# A minibinder for a Papilio odorant-binding protein

Nonpolar side chains gain from being buried, while charged ones resist losing their water. A site where leucines and methionines lie among glutamates asks a binder to accommodate both. Such a site is found on the general odorant-binding protein 2-like from Papilio, the target here.

Target sequence: MDMGLLHWCLSCALAGLALTAAPAAATAEIMSHVTAHFGQTLEECREESGLTMDMMEAFAHYWSEDFGKATVQREFGCALICMSHKFSLLQDDVRLHHLNMDDYIRSFPNGELLSTKMVSMIHECERQYDSVEDDCDRIVDVSLCFRSAAQREGIAPNLAMVEAALEQYT

Starting binder, 78 residues: MKEYLRQLAELARKHIHNTFMIFFVIVFVQEALKRIVREGTEEEKEAAREILEYVKNMGKPPSPEEVERLAELLDELA

Folding the sequences together gives this model.
Amino acid sequence: MDMGLLHWCLSCALAGLALTAAPAAATAEIMSHVTAHFGQTLEECREESGLTMDMMEAFAHYWSEDFGKATVQREFGCALICMSHKFSLLQDDVRLHHLNMDDYIRSFPNGELLSTKMVSMIHECERQYDSVEDDCDRIVDVSLCFRSAAQREGIAPNLAMVEAALEQYT
Amino acid sequence: MKEYLRQLAELARKHIHNTFMIFFVIVFVQEALKRIVREGTEEEKEAAREILEYVKNMGKPPSPEEVERLAELLDELA
């Protein structure tokens, strides 16, 4: 066995592992900035959607472990629709506008690392909930589905990442 | 809008020692004040601009004293 070839193979494997681990963490950081930037529009959308202060406070913990179906109501979905319209992220049928979402995510530093994956994950969630006729109720289901998918992929930001992103907008 | 400002002040006081929640509240305070600068009476616009300047100069993270002062300013505008 050639010892020099073994060294090269080990070096390549280690470099490959480092590269795969870094993209997930970098992607989660981008997601925290998207969350903070997108979330700024919640104030503009609160009255139209009927959000209470408790519901707005719940949004702060969107990525927390205990966030789920029990923490949100139909009004949360209505708010997400209103917020999404601020960036032209929805088609007339209240489904994701793929090109506009891609453009929005790519406008963040290194956004190309997240953009395609996020659009694909949201689209798959839309397919799962396509039968939900009420737009607000469907958007709640799609959002929770996306959140769960992001957690499984390791690209959901943690609290510290969201805190740092929020600070940037103060 | 006045009720919302009081609610934001209350939320700031509730979370005065929670850096994450305070940054969250500050983001919404800024957005509400920017809306007042666009749409308020001249007296309200001037007051909102003064509070926005205070927020710009707050520490990061703000001290509990700075958070309480912000809450007082929001209550006065409300």
């Amino acid at each position: 066995m050639d010892m020099g070839l073994l060294h090269w193979c080990l070096s390549c494997a280690l470099a490959g592992l480092a590269l795969t681990a870094a993209p997930a963490a970098a992607t989660a950081e981008i997601m925290s900035h998207v969350t903070a930037h997108f979330g700024q529009t919640l104030e503009e959308c609160r009255e139209e959607s009927g959000l209470t202060m408790d519901m707005m406070e719940a949004f702060a913990h969107y990525w927390s472990e205990d966030f789920g179906k029990a923490t949100v109501q139909r009004e949360f979905g209505c708010a997400l629709i209103c917020m999404s319209h601020k960036f032209s992220l929805l088609q007339d049928d209240v489904r994701l506008h793929h090109l506009n979402m891609d453009d929005y995510i790519r406008s963040f530093p290194n956004g190309e690392l997240l953009s395609t994956k996020m659009v694909s994950m949201i689209h798959e969630c839309e397919r799962q909930y396509d039968s939900v006729e009420d737009d607000c109720d469907r958007i709640v289901d799609v959002s929770l589905c996306f959140r769960s998918a992001a957690q499984r992929e390791g690209i959901a930001p943690n609290l510290a990442m969201v805190e740092a992103a929020l600070e940037q907008y103060t | 809008m006045k009720e919302y400002l009081r609610q934001l002040a209350e939320l700031a006081r509730k979370h005065i020692h929670n850096t994450f929640m305070i940054f969250f509240v500050i983001v919404f305070v800024q957005e509400a004040l920017k809306r007042i600068v666009r749409e308020g009476t001249e007296e309200e616009k001037e007051a909102a601009r003064e509070i926005l300047e205070y927020v710009k100069n707050m520490g990061k993270p703000p001290s509990p004293e700075e958070v309480e002062r912000l809450a007082e300013l929001l209550d006065e505008l409300a």

All structures and effects described here come from computation, not experiment. Each design is compared with its parent, the best design up to that point.

## Helix 2 and its flanks

The first design changes F to W at position 28, in the binder's helix 2, where the phenyl ring rests against target L42, E43 and M56. Predicted binding improves. Tryptophan keeps those partners, and its broader ring probably covers them more fully. This design becomes the parent.

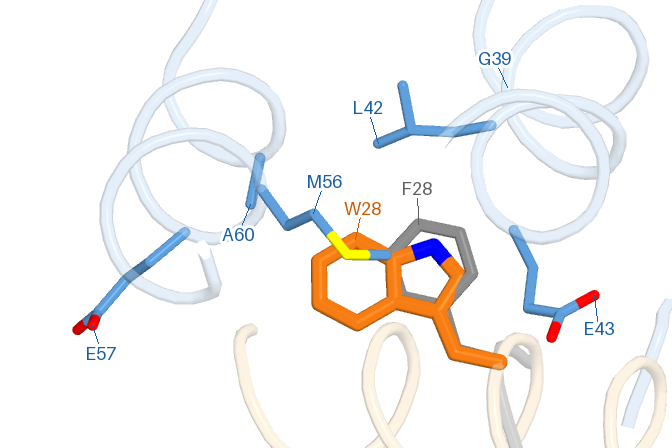
F to W at position 28 near target L42, E43 and M56, with the old side chain gray, the new one orange and target residues blue. Here and below, any dashes link polar atoms that lie close in one sampled model; only those that persist from model to model count as bonds in the text.

The next design combines Q to Y at position 7 with R to H at position 35. Binder Q7, in helix 1, grazes target M53, while R35, in helix 2, forms a salt bridge with target E43. The variant is predicted to lose much of its affinity, and cannot be placed reliably on the target. Losing the bridge may matter, but the two effects cannot be separated.

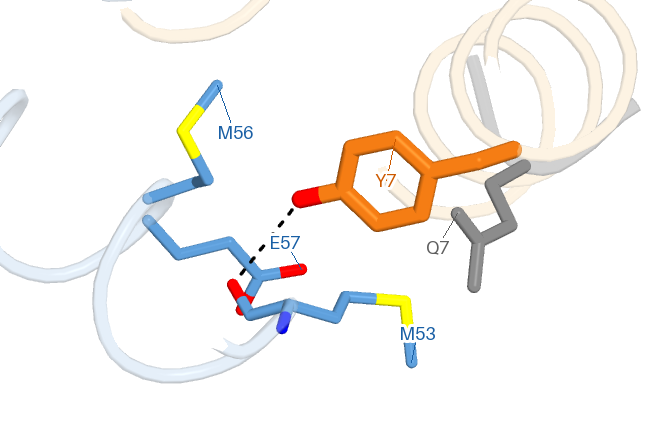
Q to Y at position 7, with target M53, M56 and E57.

Binder K60, in a loop, lies against target E167 and hydrogen-bonds to the backbone of target T170. With K to N at position 60, the modelled hold is looser. Asparagine only brushes E167, plausibly because it lacks lysine's reach and charge.

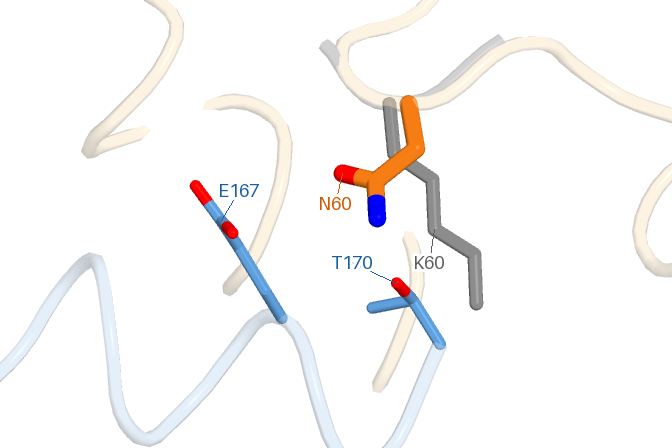
K to N at position 60, with target E167 and T170.

K to N at position 60 returns, now with F to M at position 24, whose ring contacts target F59, A60, V162 and L166. The pair is computed to enhance affinity. Binder M24 retains target A60 and L166, and binder N60 now hydrogen-bonds to target E167. Since the asparagine alone was unfavorable, methionine seems responsible, by itself or in combination; its flexibility may let the helix settle. Both mutations are carried forward.

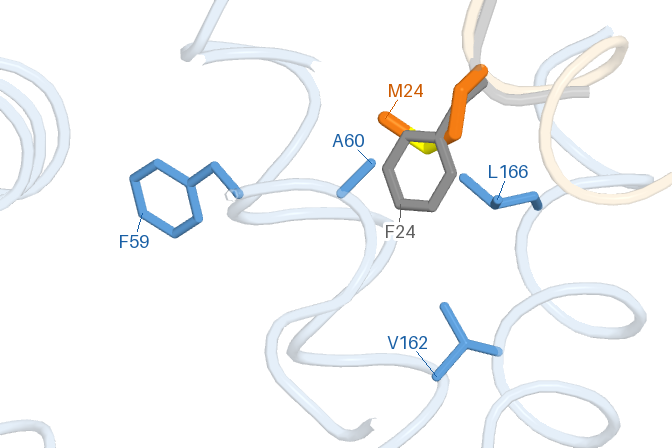
F to M at position 24, with target F59, A60, V162 and L166.

## Helix 1 and the polar rim

Consider L to P at position 8, where the leucine in helix 1 leans on target M53. It is predicted to hurt binding badly, and no dependable arrangement of the complex emerges. Proline lacks a backbone NH and probably disrupts the helix.

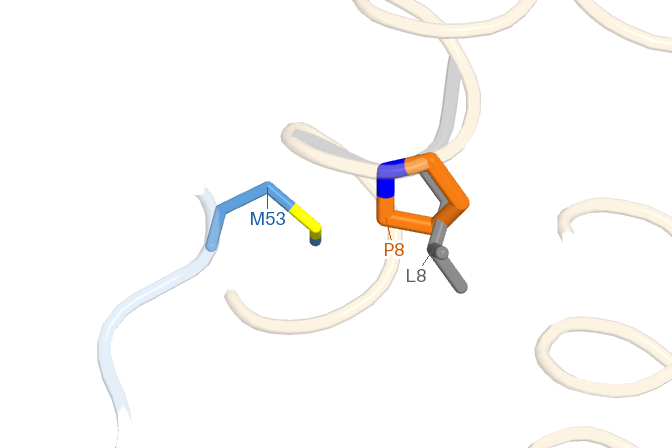
L to P at position 8, laid onto the parent's pose beside target M53.

Binder E31 touches target E43 and sits near another carboxylate, target E44. The expectation for E to Q at position 31 is stronger binding. Glutamine stays against E43 and hydrogen-bonds to the backbone of target Q40. The amide likely relieves repulsion while preserving shape, and this design becomes the parent.

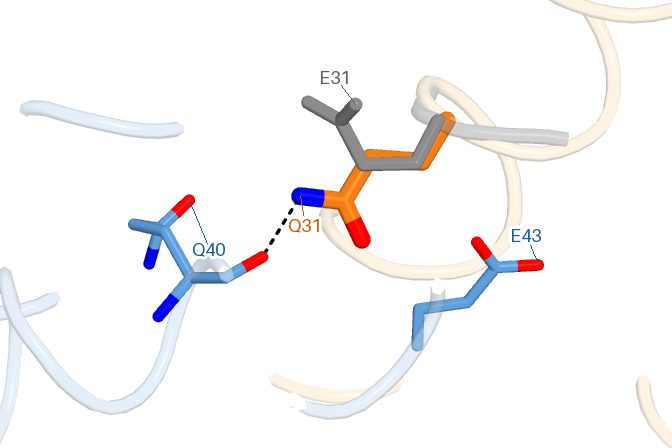
E to Q at position 31, with target Q40 and E43.

Binder Y4 hydrogen-bonds to target E43 and lies against it, R46 and M53. With Y to L at position 4, predicted binding is greatly weakened. Leucine still meets E43 and R46 but loses the hydrogen bond and M53, suggesting that tyrosine's hydroxyl and length both serve here.

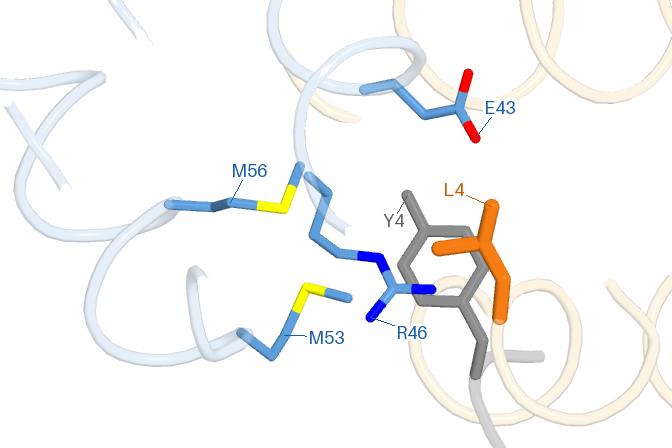
Y to L at position 4, with target E43, R46, M53 and M56.

The following design makes Q to D at position 30, where the glutamine just skims target Y169 and T170. It is predicted to lose affinity sharply. Aspartate finds no lasting partner, and binder F23 and V27 lose target T170 and Y169, respectively. So light an original contact hardly explains this; added negative charge and aspartate's poor helix propensity may contribute.

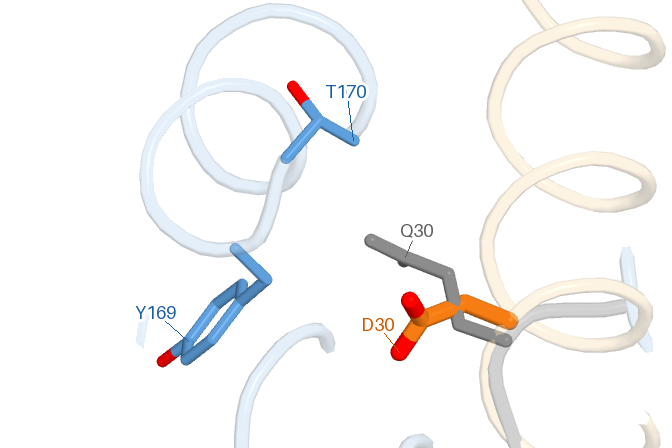
Q to D at position 30, with target Y169 and T170.

Y to R at position 4 again replaces the tyrosine spanning target E43, R46 and M53. The modelled hold is far looser, with no trustworthy placement of the binder. Arginine could in principle pair with E43, but it gives up the ring and may be repelled by R46.

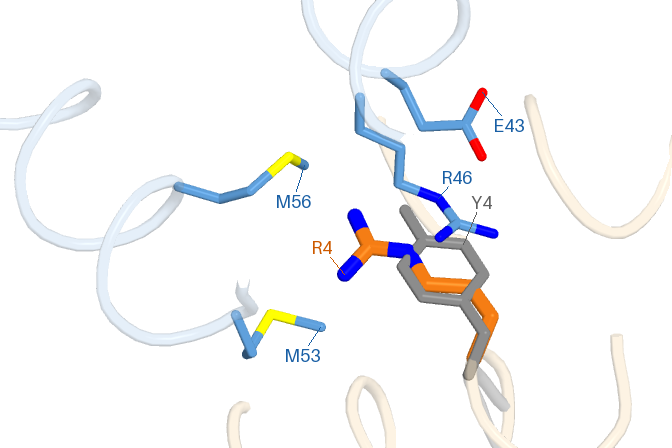
Y to R at position 4, laid onto the parent's pose near target E43, R46, M53 and M56.

## The nonpolar face of helix 2

Binder F20 nestles among target A60, H61, L159, V162, E163 and L166, and its backbone hydrogen-bonds to E163. F to E at position 20 is computed to lower affinity severely. Glutamate retains only L159. A carboxylate is presumably ill-suited to a largely nonpolar hollow bordered by an acid.

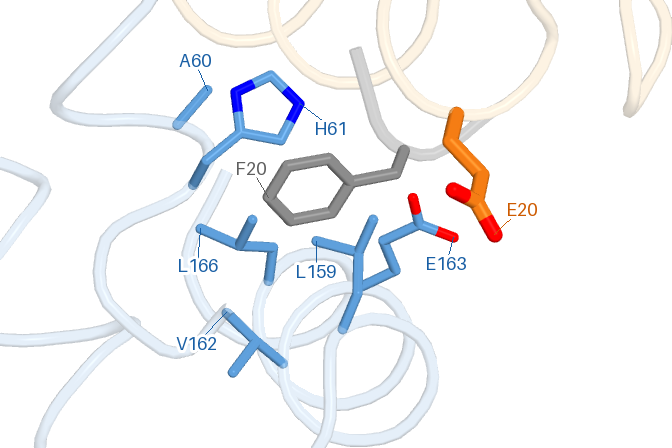
F to E at position 20, among target A60, H61, L159, V162, E163 and L166.

F to Y at position 20 alters the same ring in the same hollow. It is predicted to make little difference. Tyrosine keeps most partners, loses target H61 and hydrogen-bonds to the backbone of target A60. The exchange appears even, and the parent keeps phenylalanine.

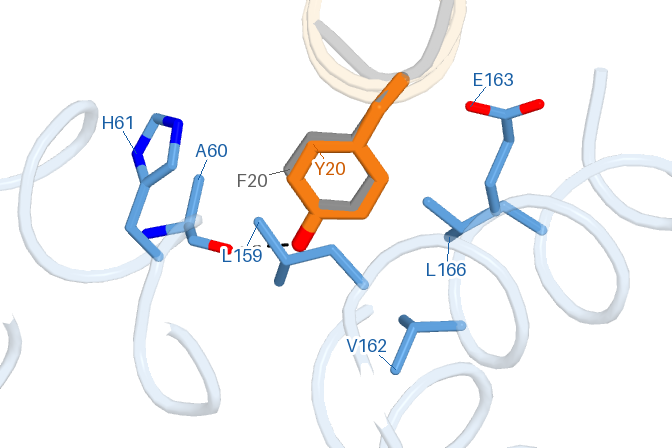
F to Y at position 20, among target A60, H61, L159, V162, E163 and L166.

V to I at position 27 comes with W to F at position 28. The valine touches target Y169, and the tryptophan covers target L42, E43 and M56. Binding is expected to weaken greatly, and the binder's position becomes uncertain. Reversing the earlier tryptophan gain probably costs something, and isoleucine may crowd its neighbors, but their shares are unknown.

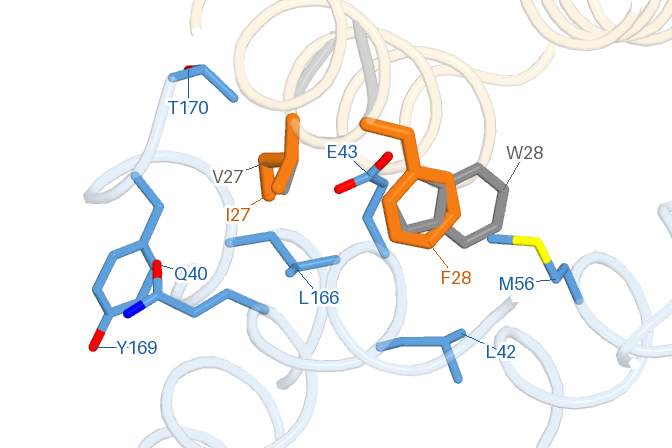
V to I at position 27 and W to F at position 28, with target L42, E43, M56 and Y169.

Another pair is V to Y at position 27, beside target Y169, and A to K at position 32, where alanine lightly touches target E43. Predicted binding falls far below the parent's, without a credible bound arrangement. Both replacements are much larger, so either could obstruct the fit.

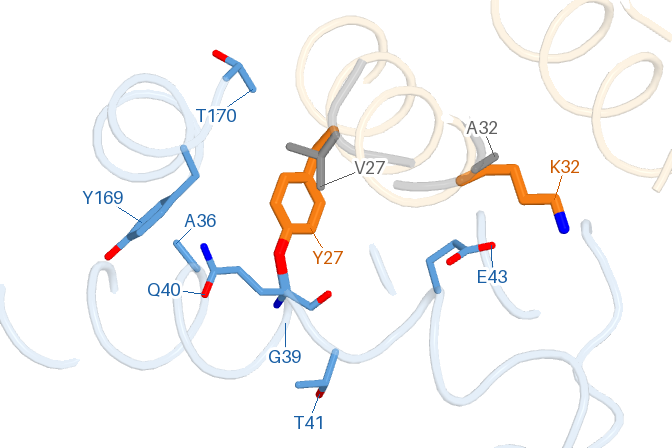
V to Y at position 27 and A to K at position 32, with target Q40, E43 and Y169.

Binder F23 lies along target E163, L166, E167 and T170. The variant with F to W at position 23 is predicted to lose much affinity. Tryptophan keeps these partners, but the binder loses the bond from its F20 backbone to target E163 and the contact of its V27 with target Y169. The larger ring may displace the helix.

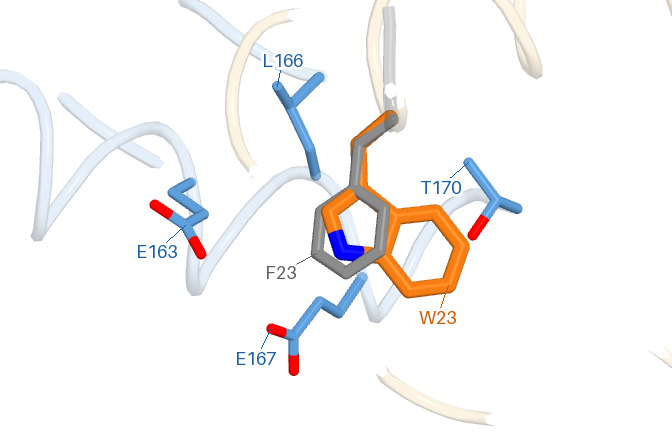
F to W at position 23, with target E163, L166, E167 and T170.

## The E43 patch and the L159 hollow

Y to I at position 4 accompanies F to Y at position 20, replacing the tyrosine bonded to target E43 and the phenylalanine in the hollow. The modelled hold is much looser. Binder I4 loses that bond and target M53, while binder Y20 again bonds to the backbone of target A60. Because Y20 alone was about neutral, isoleucine is the likelier cause.

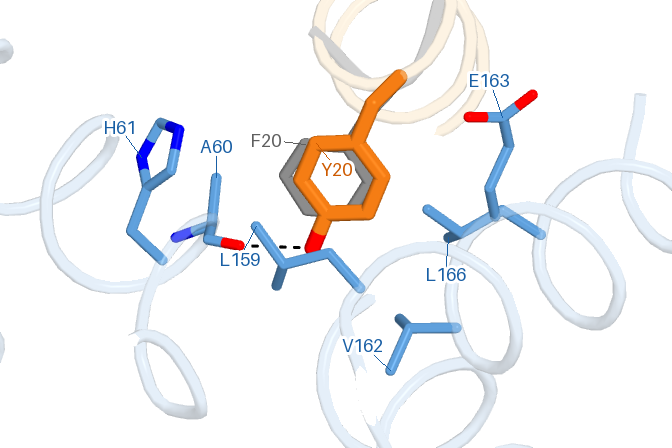
F to Y at position 20, with target A60, L159, V162, E163 and L166.

Binder R35 pairs with target E43, though it also lies near the like-charged target R46. R to F at position 35 is computed to be strongly affinity-lowering, leaving no reliable model of the complex. As with the histidine-containing design, the result suggests that the salt bridge outweighs the repulsion.

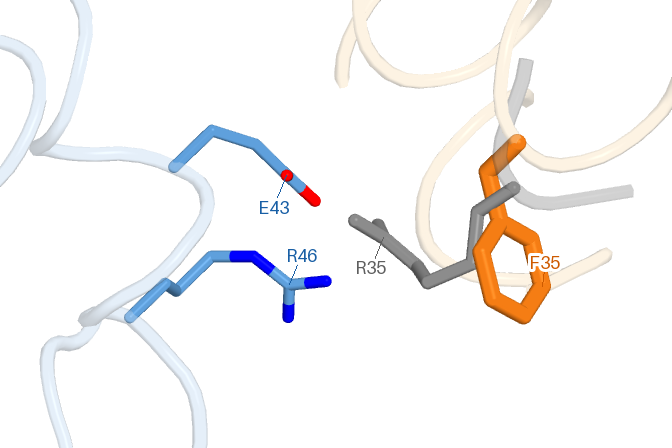
R to F at position 35, with target E43 and R46.

F to S at position 20 replaces the ring that reaches from target A60 to L166. It is predicted to hurt binding. Serine keeps only target E163, including the backbone hydrogen bond. Vacating the hollow seems costly, though less so than placing a negative charge there.

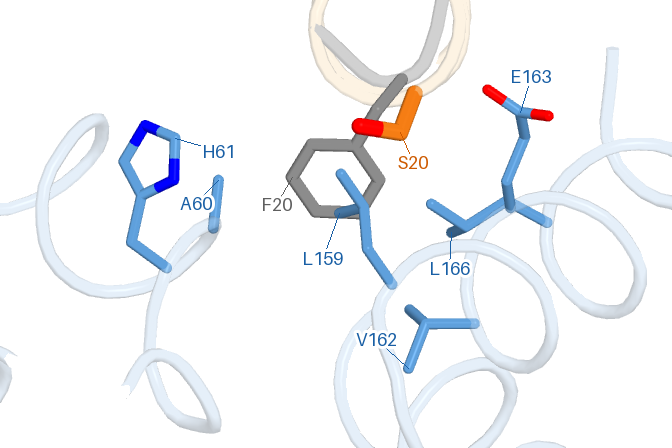
F to S at position 20, among target A60, H61, L159, V162, E163 and L166.

## The interface as a whole

The best design is the sixth, carrying M24, W28, Q31 and N60. Its interface is modelled with confidence, and its predicted binding far exceeds that of the starting binder.

Final binder: MKEYLRQLAELARKHIHNTFMIFMVIVWVQQALKRIVREGTEEEKEAAREILEYVKNMGNPPSPEEVERLAELLDELA

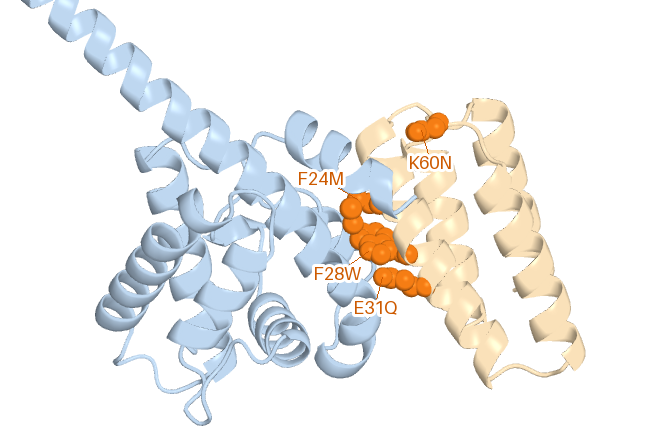
The final complex, with the target pale blue, the binder pale orange and side chains that differ from the start as orange spheres.

The predictions favor a binder with nonpolar side chains sized to each part of the site: F or Y at position 20 in the hollow, F rather than W at 23, and W at 28 over target L42 and M56. Methionine at 24 is favored together with asparagine at 60, and valine remains the supported choice at 27.

Around target E43, they favor binder Y4 for its ring and hydroxyl, R35 for its positive charge and a neutral amide at 31. Binder K14 and H15 pair with target E57, but were not varied. The predictions argue against acids at binder positions 20, 30 and 31, proline at 8 in helix 1, and extra bulk assumed to help simply because a surface is nonpolar.